Target: a response regulator receiver domain-containing protein from Bacteroidota.

Target sequence: MEDRIICFLIDDDDDDQEIFSLALSNIDENIHCITANDGIDALTRLNTEDKFTPNFIFLDLNMVRMNGRECLSEIRKIPRLDSIPVIIYSTSSEQRDIMETKTLGAADYIVKPSSMALLEKRLEQVLRGYHT

Starting binder sequence: PTDMEAIRESFVLSPKDEALAQQMIDAFVAGDPERGFALMYELAESLIPKDKRTHRARVKVNRRLYRIMYEEGKRLGLSKEALRRQ

Modelled complex:
């Protein structure tokens, strides 16, 4: 039985990418983390690789080259991803950001914790909540 | 590069920050990761000016320091479990 979970992280910070991947590995070694450094490259891959369908997409709002809200909106236009949760992963705790991204189709919103232990806990809760 | 070199490449260190960073490294080398992580969090706060200590800044600084010290812990043979406990 192939039970690999693919998490696609769209985040332009190398340290965030490495720490996120480490946190997933600590939860379950069989979870695979794939990263994109910006929304344009992420959308290119999602739009041109028909077989690339992650189980979860985690999306940073604060990216330099592309607005994370615009990226979310474009992801939601891709029909094969209709059932794939897009989870915002941002340092912002502003209620406006939370409400706006939910309206745009985000399934959940994680305020980036500063510690590894809290990150692992939050990711495990999200992953468990969407596991079927 | 050495651990101090990696930290200096990432941050401008005051003399106080230099001392904290060295104490942090010494704690990990001595096999005392609990003290090492406590010093890491103290260093992270010191690296951010008080009037700029936003959550975003804390996340960025702590992630960078964790990444540097995680690679050092691997080089020193510390278990993955010991590195996770903080």
């Amino acid at each position: 039985m192939e039970d690999r979970i693919i998490c696609f992280l769209i985040d332009d910070d190398d340290d965030d990418q490495e720490i996120f991947s480490l946190a997933l590995s600590n939860i379950d070694e069989n979870i695979h983390c794939i990263t994109a450094n910006d929304g344009i490259d992420a959308l290119t891959r999602l739009n041109t690789e028909d077989k690339f369908t992650p189980n979860f997409i985690f999306l940073d709002l604060n990216m330099v080259r592309m607005n994370g809200r615009e990226c979310l909106s474009e992801i939601r236009k891709i029909p094969r991803l209709d059932s794939i949760p897009v989870i915002i992963y941002s340092t912002s705790s502003e209620q406006r950001d939370i409400m706006e991204t939910k309206t745009l189709g985000a399934a959940d919103y994680i305020v980036k914790p500063s510690s590894m232990a809290l990150l692992e806990k939050r990711l495990e809760q999200v992953l468990r909540g969407y596991h079927t | 590069p050495t651990d101090m070199e990696a930290i200096r490449e990432s941050f401008v260190l005051s003399p106080k920050d230099e001392a904290l960073a060295q104490q942090m490294i010494d704690a990990f080398v001595a096999g005392d990761p609990e003290r090492g992580f406590a010093l890491m969090y103290e260093l992270a706060e010191s690296l951010i000016p008080k009037d700029k200590r936003t959550h975003r800044a804390r996340v960025k600084v702590n992630r960078r320091l964790y990444r540097i010290m995680y690679e050092e812990g691997k080089r020193l043979g510390l278990s993955k479990e010991a590195l996770r406990r903080q």

All structures and effects described here came from computational predictions, and none was confirmed by experiment.

## Mutant 1: R84N

The binder with R84N roughly matched the starting design in predicted binding. Arg84, in a loop near the binder's C-terminus, had rested against target Asn26 and formed a salt bridge with target Glu120. The shorter, neutral asparagine made no lasting contact, which suggested that the salt bridge was dispensable. The starting sequence remained the working design.

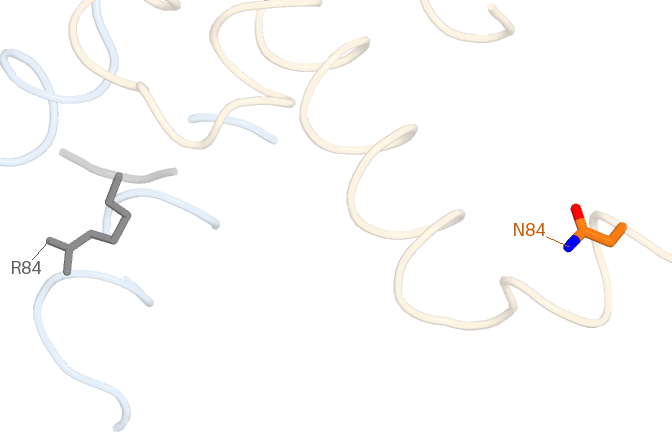
R84N, with the old binder overlaid on the new pose, the old side chain gray and the new one orange; target residues, blue in other close-ups, are too distant to appear. The close-ups each come from a single predicted structure, whose polar contacts are dashed; the text counts only contacts that most of the models share.

## Mutant 2: R67N

Predicted binding after R67N was weaker. Arg67, on binder helix 4, had lain against target Asp15 and Glu18 and paired its charge with Asp15. The mutant could not be placed reliably on the target, so its contacts were unknown. Asparagine may have been too short and polar to cover the same surface.

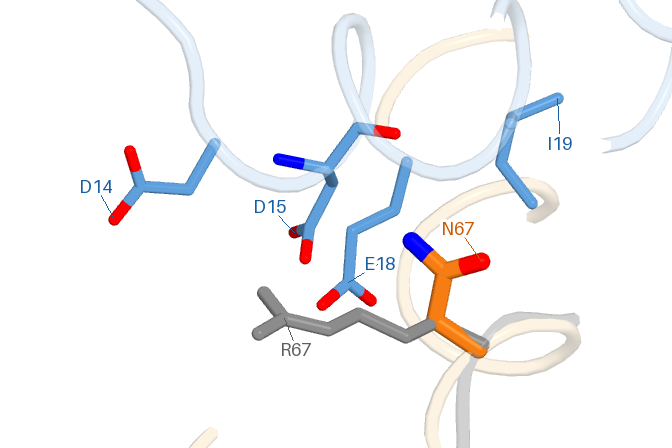
R67N overlaid on the earlier design's pose, with target Asp14, Asp15, Glu18 and Ile19.

## Mutant 3: R67P

R67P appeared detrimental to predicted binding. It removed the same arginine contacts with target Asp15 and Glu18, and again the binding geometry was uncertain. Proline lacks the backbone amide hydrogen that a helix relies on, so it may also have distorted helix 4, which carried most of the interface.

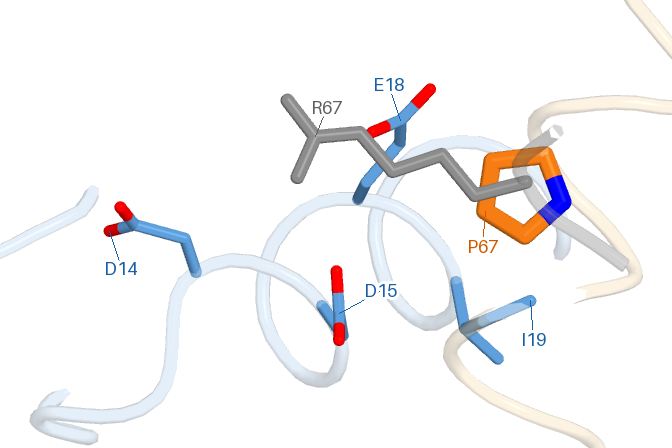
R67P beside target Asp14, Asp15, Glu18 and Ile19.

## Mutant 4: R67L

The binder with R67L was predicted to outbind the working design by a wide margin. Leucine gave up the salt bridge to target Asp15, but stayed against Asp15 and Glu18 and also reached target Ile19. Despite the acidic residues around it, this site seemed to reward nonpolar packing more than charge pairing, and leucine is also well suited to a helix. R67L was carried forward.

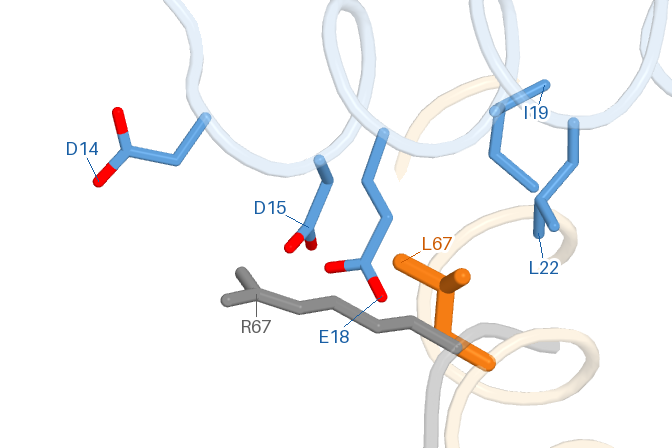
R67L among target Asp14, Asp15, Glu18, Ile19 and Leu22.

## Mutant 5: H55L

Modelled binding after H55L was much weaker. His55, on binder helix 4, had touched target Thr91 and hydrogen-bonded to the backbone of target Lys112. With leucine, no dependable arrangement of the complex emerged. A leucine side chain cannot form that hydrogen bond, which may have helped to position this end of the helix.

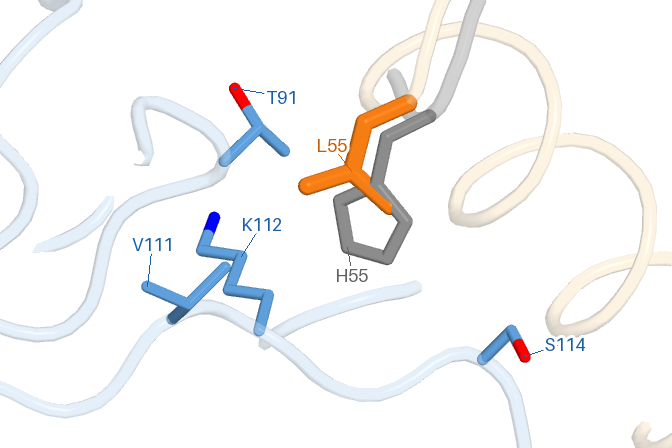
H55L with target Thr91, Val111, Lys112 and Ser114.

## Mutant 6: R84S

R84S appeared inconsequential for predicted binding. Binder Arg84 had contacted target Asn26 and Glu120, with a salt bridge to the latter, whereas the small serine only grazed them. Together with R84N, this suggested that the loop arginine contributed little, as is common for exposed charge pairs. The edit was not kept.

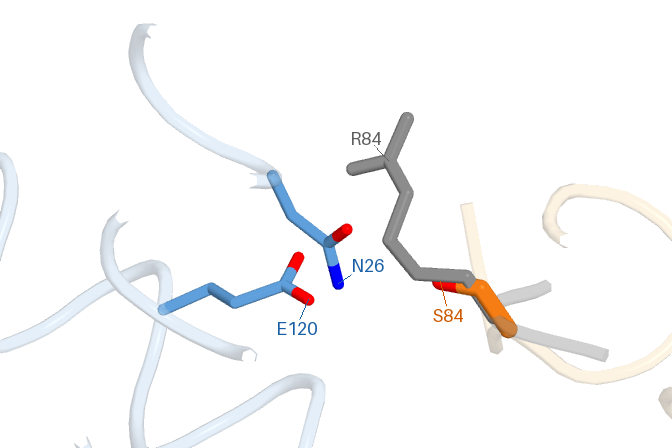
R84S near target Asn26 and Glu120.

## Mutant 7: E71H

The binder with E71H outperformed the working design in predicted binding. Glu71, on binder helix 4, had held its negative charge close to target Glu18, and histidine replaced that pairing with a hydrogen bond. Elsewhere, binder Arg84 gained a hydrogen bond to target Asn26, and binder Val59 lost contact with target Ser114. Trading repulsion for a compatible polar contact was the likeliest source of the gain. E71H joined R67L in the working design.

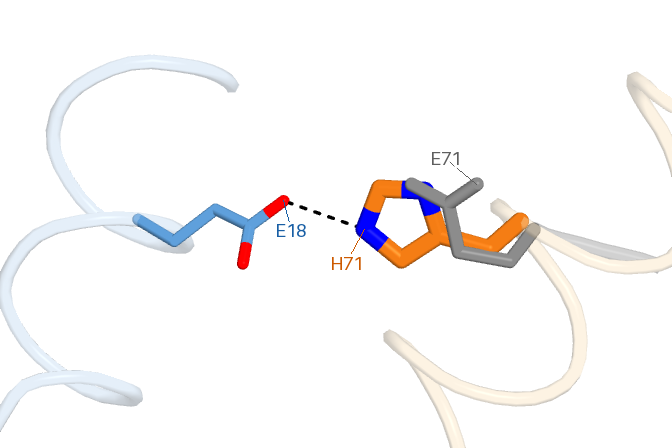
E71H opposite target Glu18.

## Mutant 8: Y66V

Computed binding after Y66V was far weaker. Tyr66, on binder helix 4, had sat against the hydrophobic target residues Ile19 and Met116. Valine still touched both, although binder Arg84 lost its hydrogen bond to target Asn26. The contacts alone did not explain so large a drop, but the small, β-branched valine may have filled the site less fully and suited the helix less well.

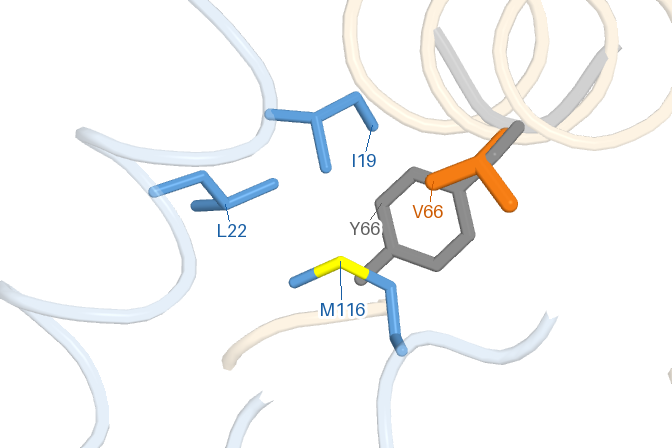
Y66V with target Ile19, Leu22 and Met116.

## Mutant 9: R64H

R64H looked harmful to modelled binding. Arg64, on binder helix 4, had formed a salt bridge with target Asp15, while histidine leaned on that residue and hydrogen-bonded to it. Binder Arg85 also gained contact with target Ala117, and binder Arg84 lost its hydrogen bond to target Asn26. A mostly neutral histidine was probably an incomplete substitute for the positive charge.

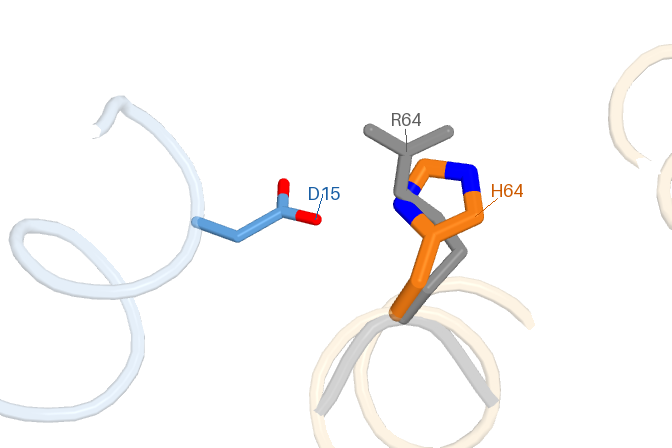
R64H beside target Asp15.

## Mutant 10: V59Y

The binder with V59Y was predicted to underperform the working design badly. Val59, on binder helix 4, had fitted against target Thr91 and Lys112. Tyrosine kept both, added target Asp16 and Pro113, and hydrogen-bonded to Asp16.

Its neighbors shifted as well. Binder Arg56 gained a hydrogen bond to target Thr91, while binder Arg63 lost its hydrogen bond to target Tyr89 and picked up a salt bridge to target Asp13 and contact with target Asp15. Binder Tyr41 and Asn62 came away from target Ser115 and Ser114, respectively. The bulky ring seemed to make its new contacts at the expense of the surrounding fit.

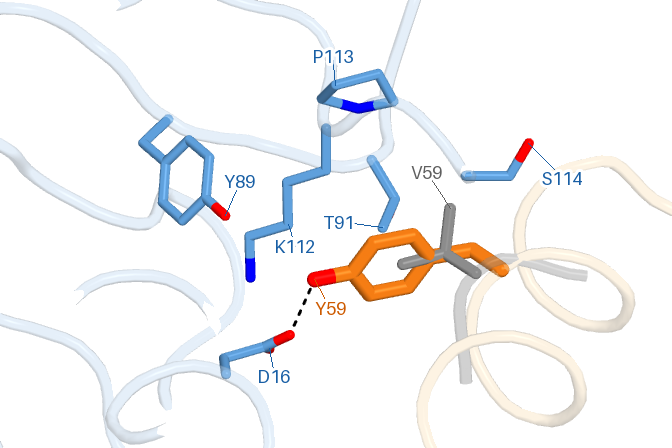
V59Y among target Asp16, Tyr89, Thr91, Lys112, Pro113 and Ser114.

## Mutant 11: V59T

Binding after V59T was predicted to be weaker. Threonine touched target Ser114 but lost valine's contacts with target Thr91 and Lys112. Because the two side chains have nearly the same shape, the likely cause was the exchange of a methyl for a hydroxyl, which is costly to bury without a hydrogen-bond partner.

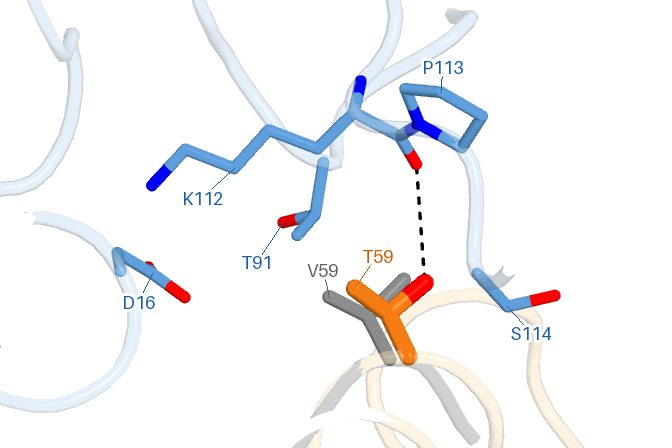
V59T with target Asp16, Thr91, Lys112, Pro113 and Ser114.

## Mutant 12: R64W

R64W appeared highly detrimental to computed binding. The edit removed binder Arg64's salt bridge with target Asp15, and the mutant's position on the target was unresolved. As with R64H, the missing charge was a plausible cause, perhaps compounded by the bulk of tryptophan.

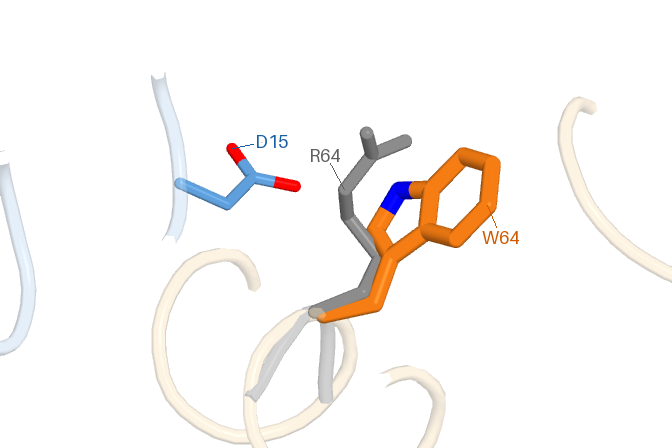
R64W near target Asp15.

## Mutant 13: L67K

The binder with L67K fell far short of the working design in predicted binding. Binder Leu67 had covered target Asp15, Glu18 and Ile19. Lysine formed salt bridges with both acids but no longer touched Ile19. Binder Val59 also regained target Ser114, and binder Arg84 lost its hydrogen bond to target Asn26. The result supported the inference from R67L that nonpolar contact mattered more here than complementary charge.

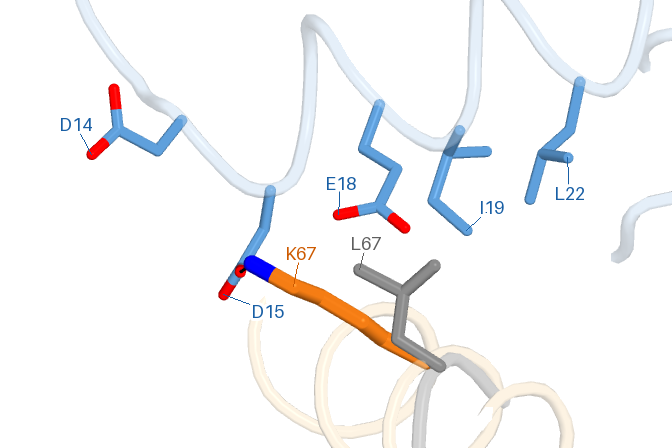
L67K among target Asp14, Asp15, Glu18, Ile19 and Leu22.

## Mutant 14: H55K

Modelled binding after H55K was weaker. Lysine found a hydrogen bond to target Ser93, but lost histidine's contact with target Thr91 and its bond to the backbone of target Lys112. Taken with H55L, this suggested that a flexible polar side chain could only partly replace the histidine ring.

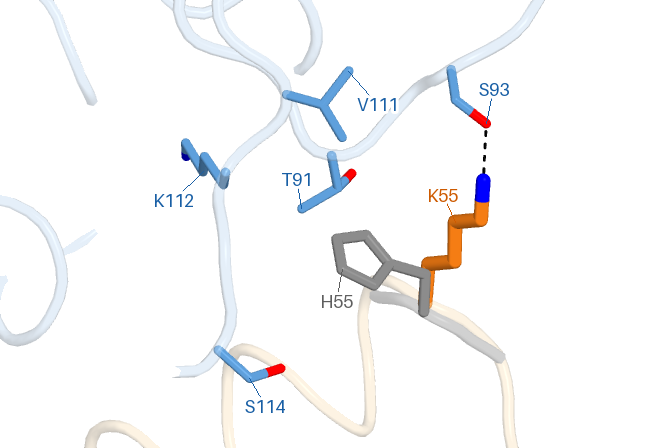
H55K with target Thr91, Ser93, Val111, Lys112 and Ser114.

## Mutant 15: V59Q

V59Q looked very damaging to predicted binding. Glutamine kept valine's contact with target Thr91 but not with target Lys112. Binder His55 lost its backbone hydrogen bond to that lysine, and binder Tyr41 and Arg56 parted from target Ser115 and Thr91, respectively. Binder Arg84 gained contacts with target Met116 and Glu120, including a salt bridge, without making up the difference. The longer, polar side chain probably unsettled a site suited to a compact, nonpolar one.

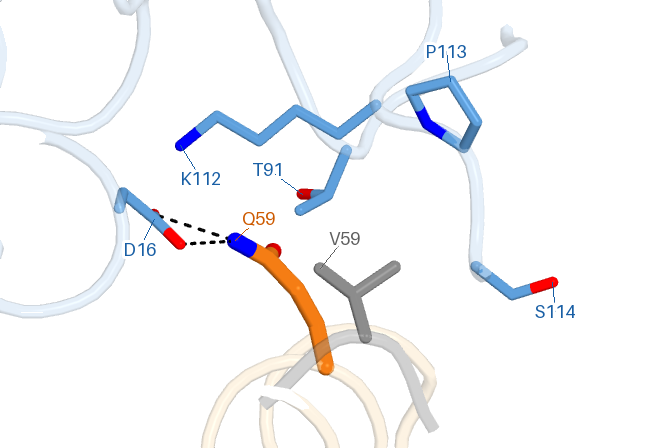
V59Q beside target Asp16, Thr91, Lys112, Pro113 and Ser114.

## Mutant 16: R56K

The binder with R56K was about level with the working design in computed binding. At this helix 4 position, arginine and lysine both lay against target Thr91. Either long, positively charged side chain seemed able to supply that contact, and the working design kept Arg56.

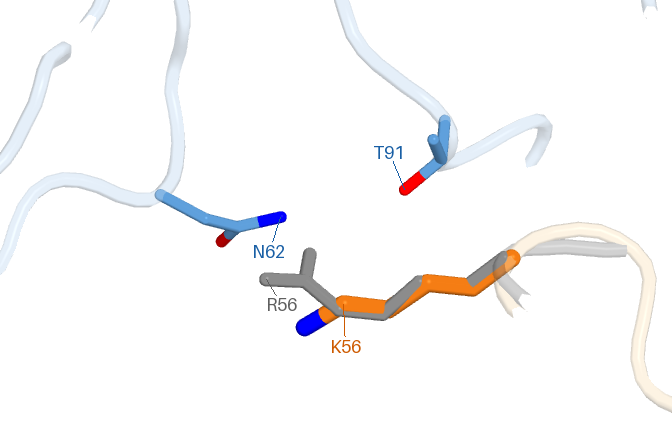
R56K near target Asn62 and Thr91.

## Mutant 17: R85E

Predicted binding after R85E was stronger. Arg85, in the binder's C-terminal loop, had formed a salt bridge with target Glu120. Glutamate instead settled against target Ala117, and binder Arg84 lost its hydrogen bond to target Asn26. These contacts did not readily explain the gain, although a negative charge might suit the beginning of the target helix containing Ala117. R85E was carried forward.

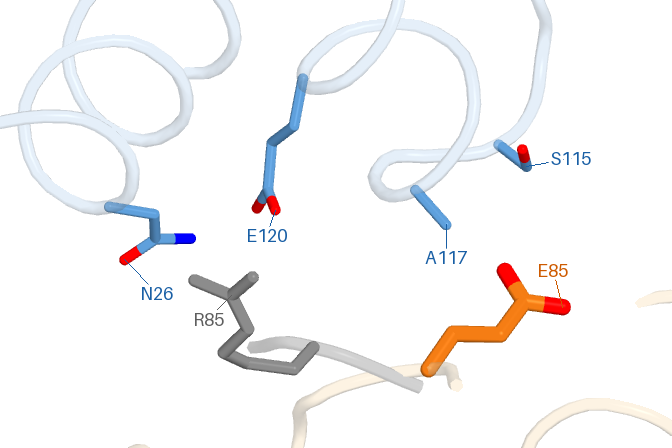
R85E with target Asn26, Ser115, Ala117 and Glu120.

## Mutant 18: D3A

D3A appeared beneficial to modelled binding. Position 3 lay in binder helix 1, where neither aspartate nor alanine made a stable contact with the target, so the contacts offered no explanation. An indirect effect on helix stability or overall charge was possible. D3A was added to the working design.

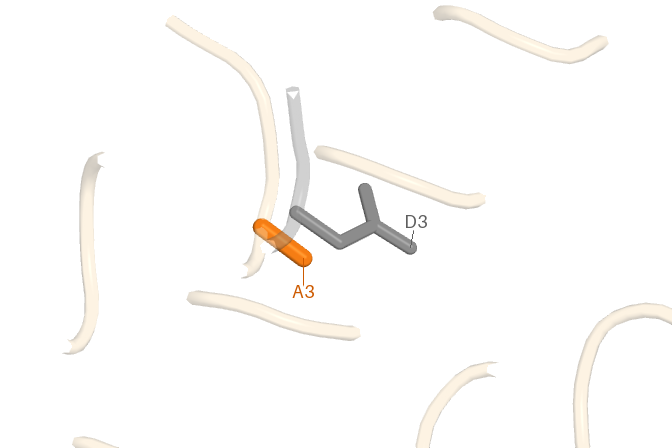
D3A, with no target residue near enough to be shown.

## Mutant 19: Y70I

The binder with Y70I was predicted to roughly match the working design. Tyr70, on binder helix 4, had rested on target Leu22, which isoleucine only brushed. Binder Glu85 gained hydrogen bonds to target Ser115 and the backbone of target Ala117, while binder Val59 lost contact with target Ser114. Either these changes offset each other or the Leu22 contact mattered little. Tyr70 was retained.

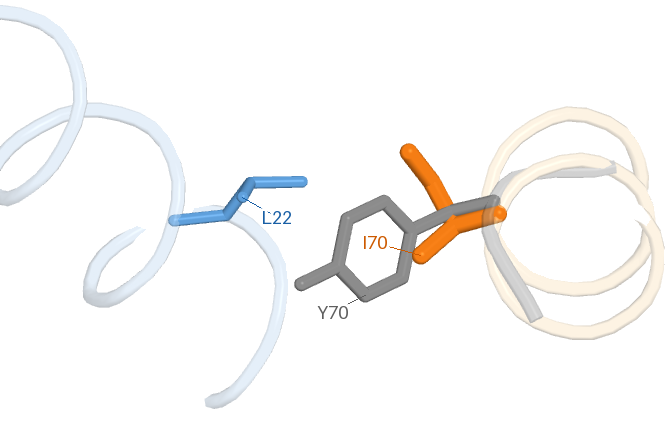
Y70I beside target Leu22.

## Final design

The best design overall carried D3A/R67L/E71H/R85E. It was predicted to bind far better than the starting design, and its interface was modelled with confidence.

Final binder sequence: PTAMEAIRESFVLSPKDEALAQQMIDAFVAGDPERGFALMYELAESLIPKDKRTHRARVKVNRRLYLIMYHEGKRLGLSKEALREQ

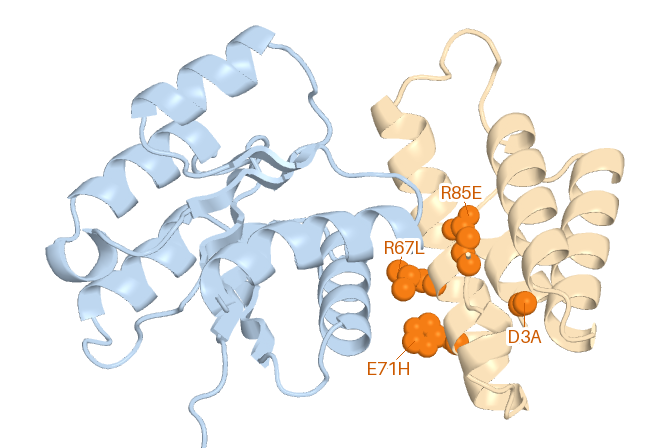
The final complex, with the target pale blue, the binder pale orange and the side chains that differ from the start as orange spheres.

## What the predictions favored

Binder helix 4 carried most of the interface. The predictions favored nonpolar packing around target Ile19, with leucine at binder position 67 and a large aromatic side chain at 66 that also reached target Met116. Position 59 did best with a compact, nonpolar valine against target Thr91 and Lys112.

Specific polar contacts surrounded this patch: binder His55 to the backbone of target Lys112, a positive Arg64 to target Asp15, and His71, in place of an acid, to target Glu18. Binder Arg63 bonded to target Asp16, Tyr89 and the Pro113 backbone, but was never edited, so its importance was untested. Binder positions 56, 70 and 84 tolerated the edits tried, while Glu85 and Ala3 were favored for less clear reasons.

The predictions argued against bulky or polar side chains at binder position 59, valine at 66, the loss of His55 or Arg64, and charged residues, asparagine or proline at 67. Extra salt bridges were a poor trade where they cost the nonpolar contact with target Ile19.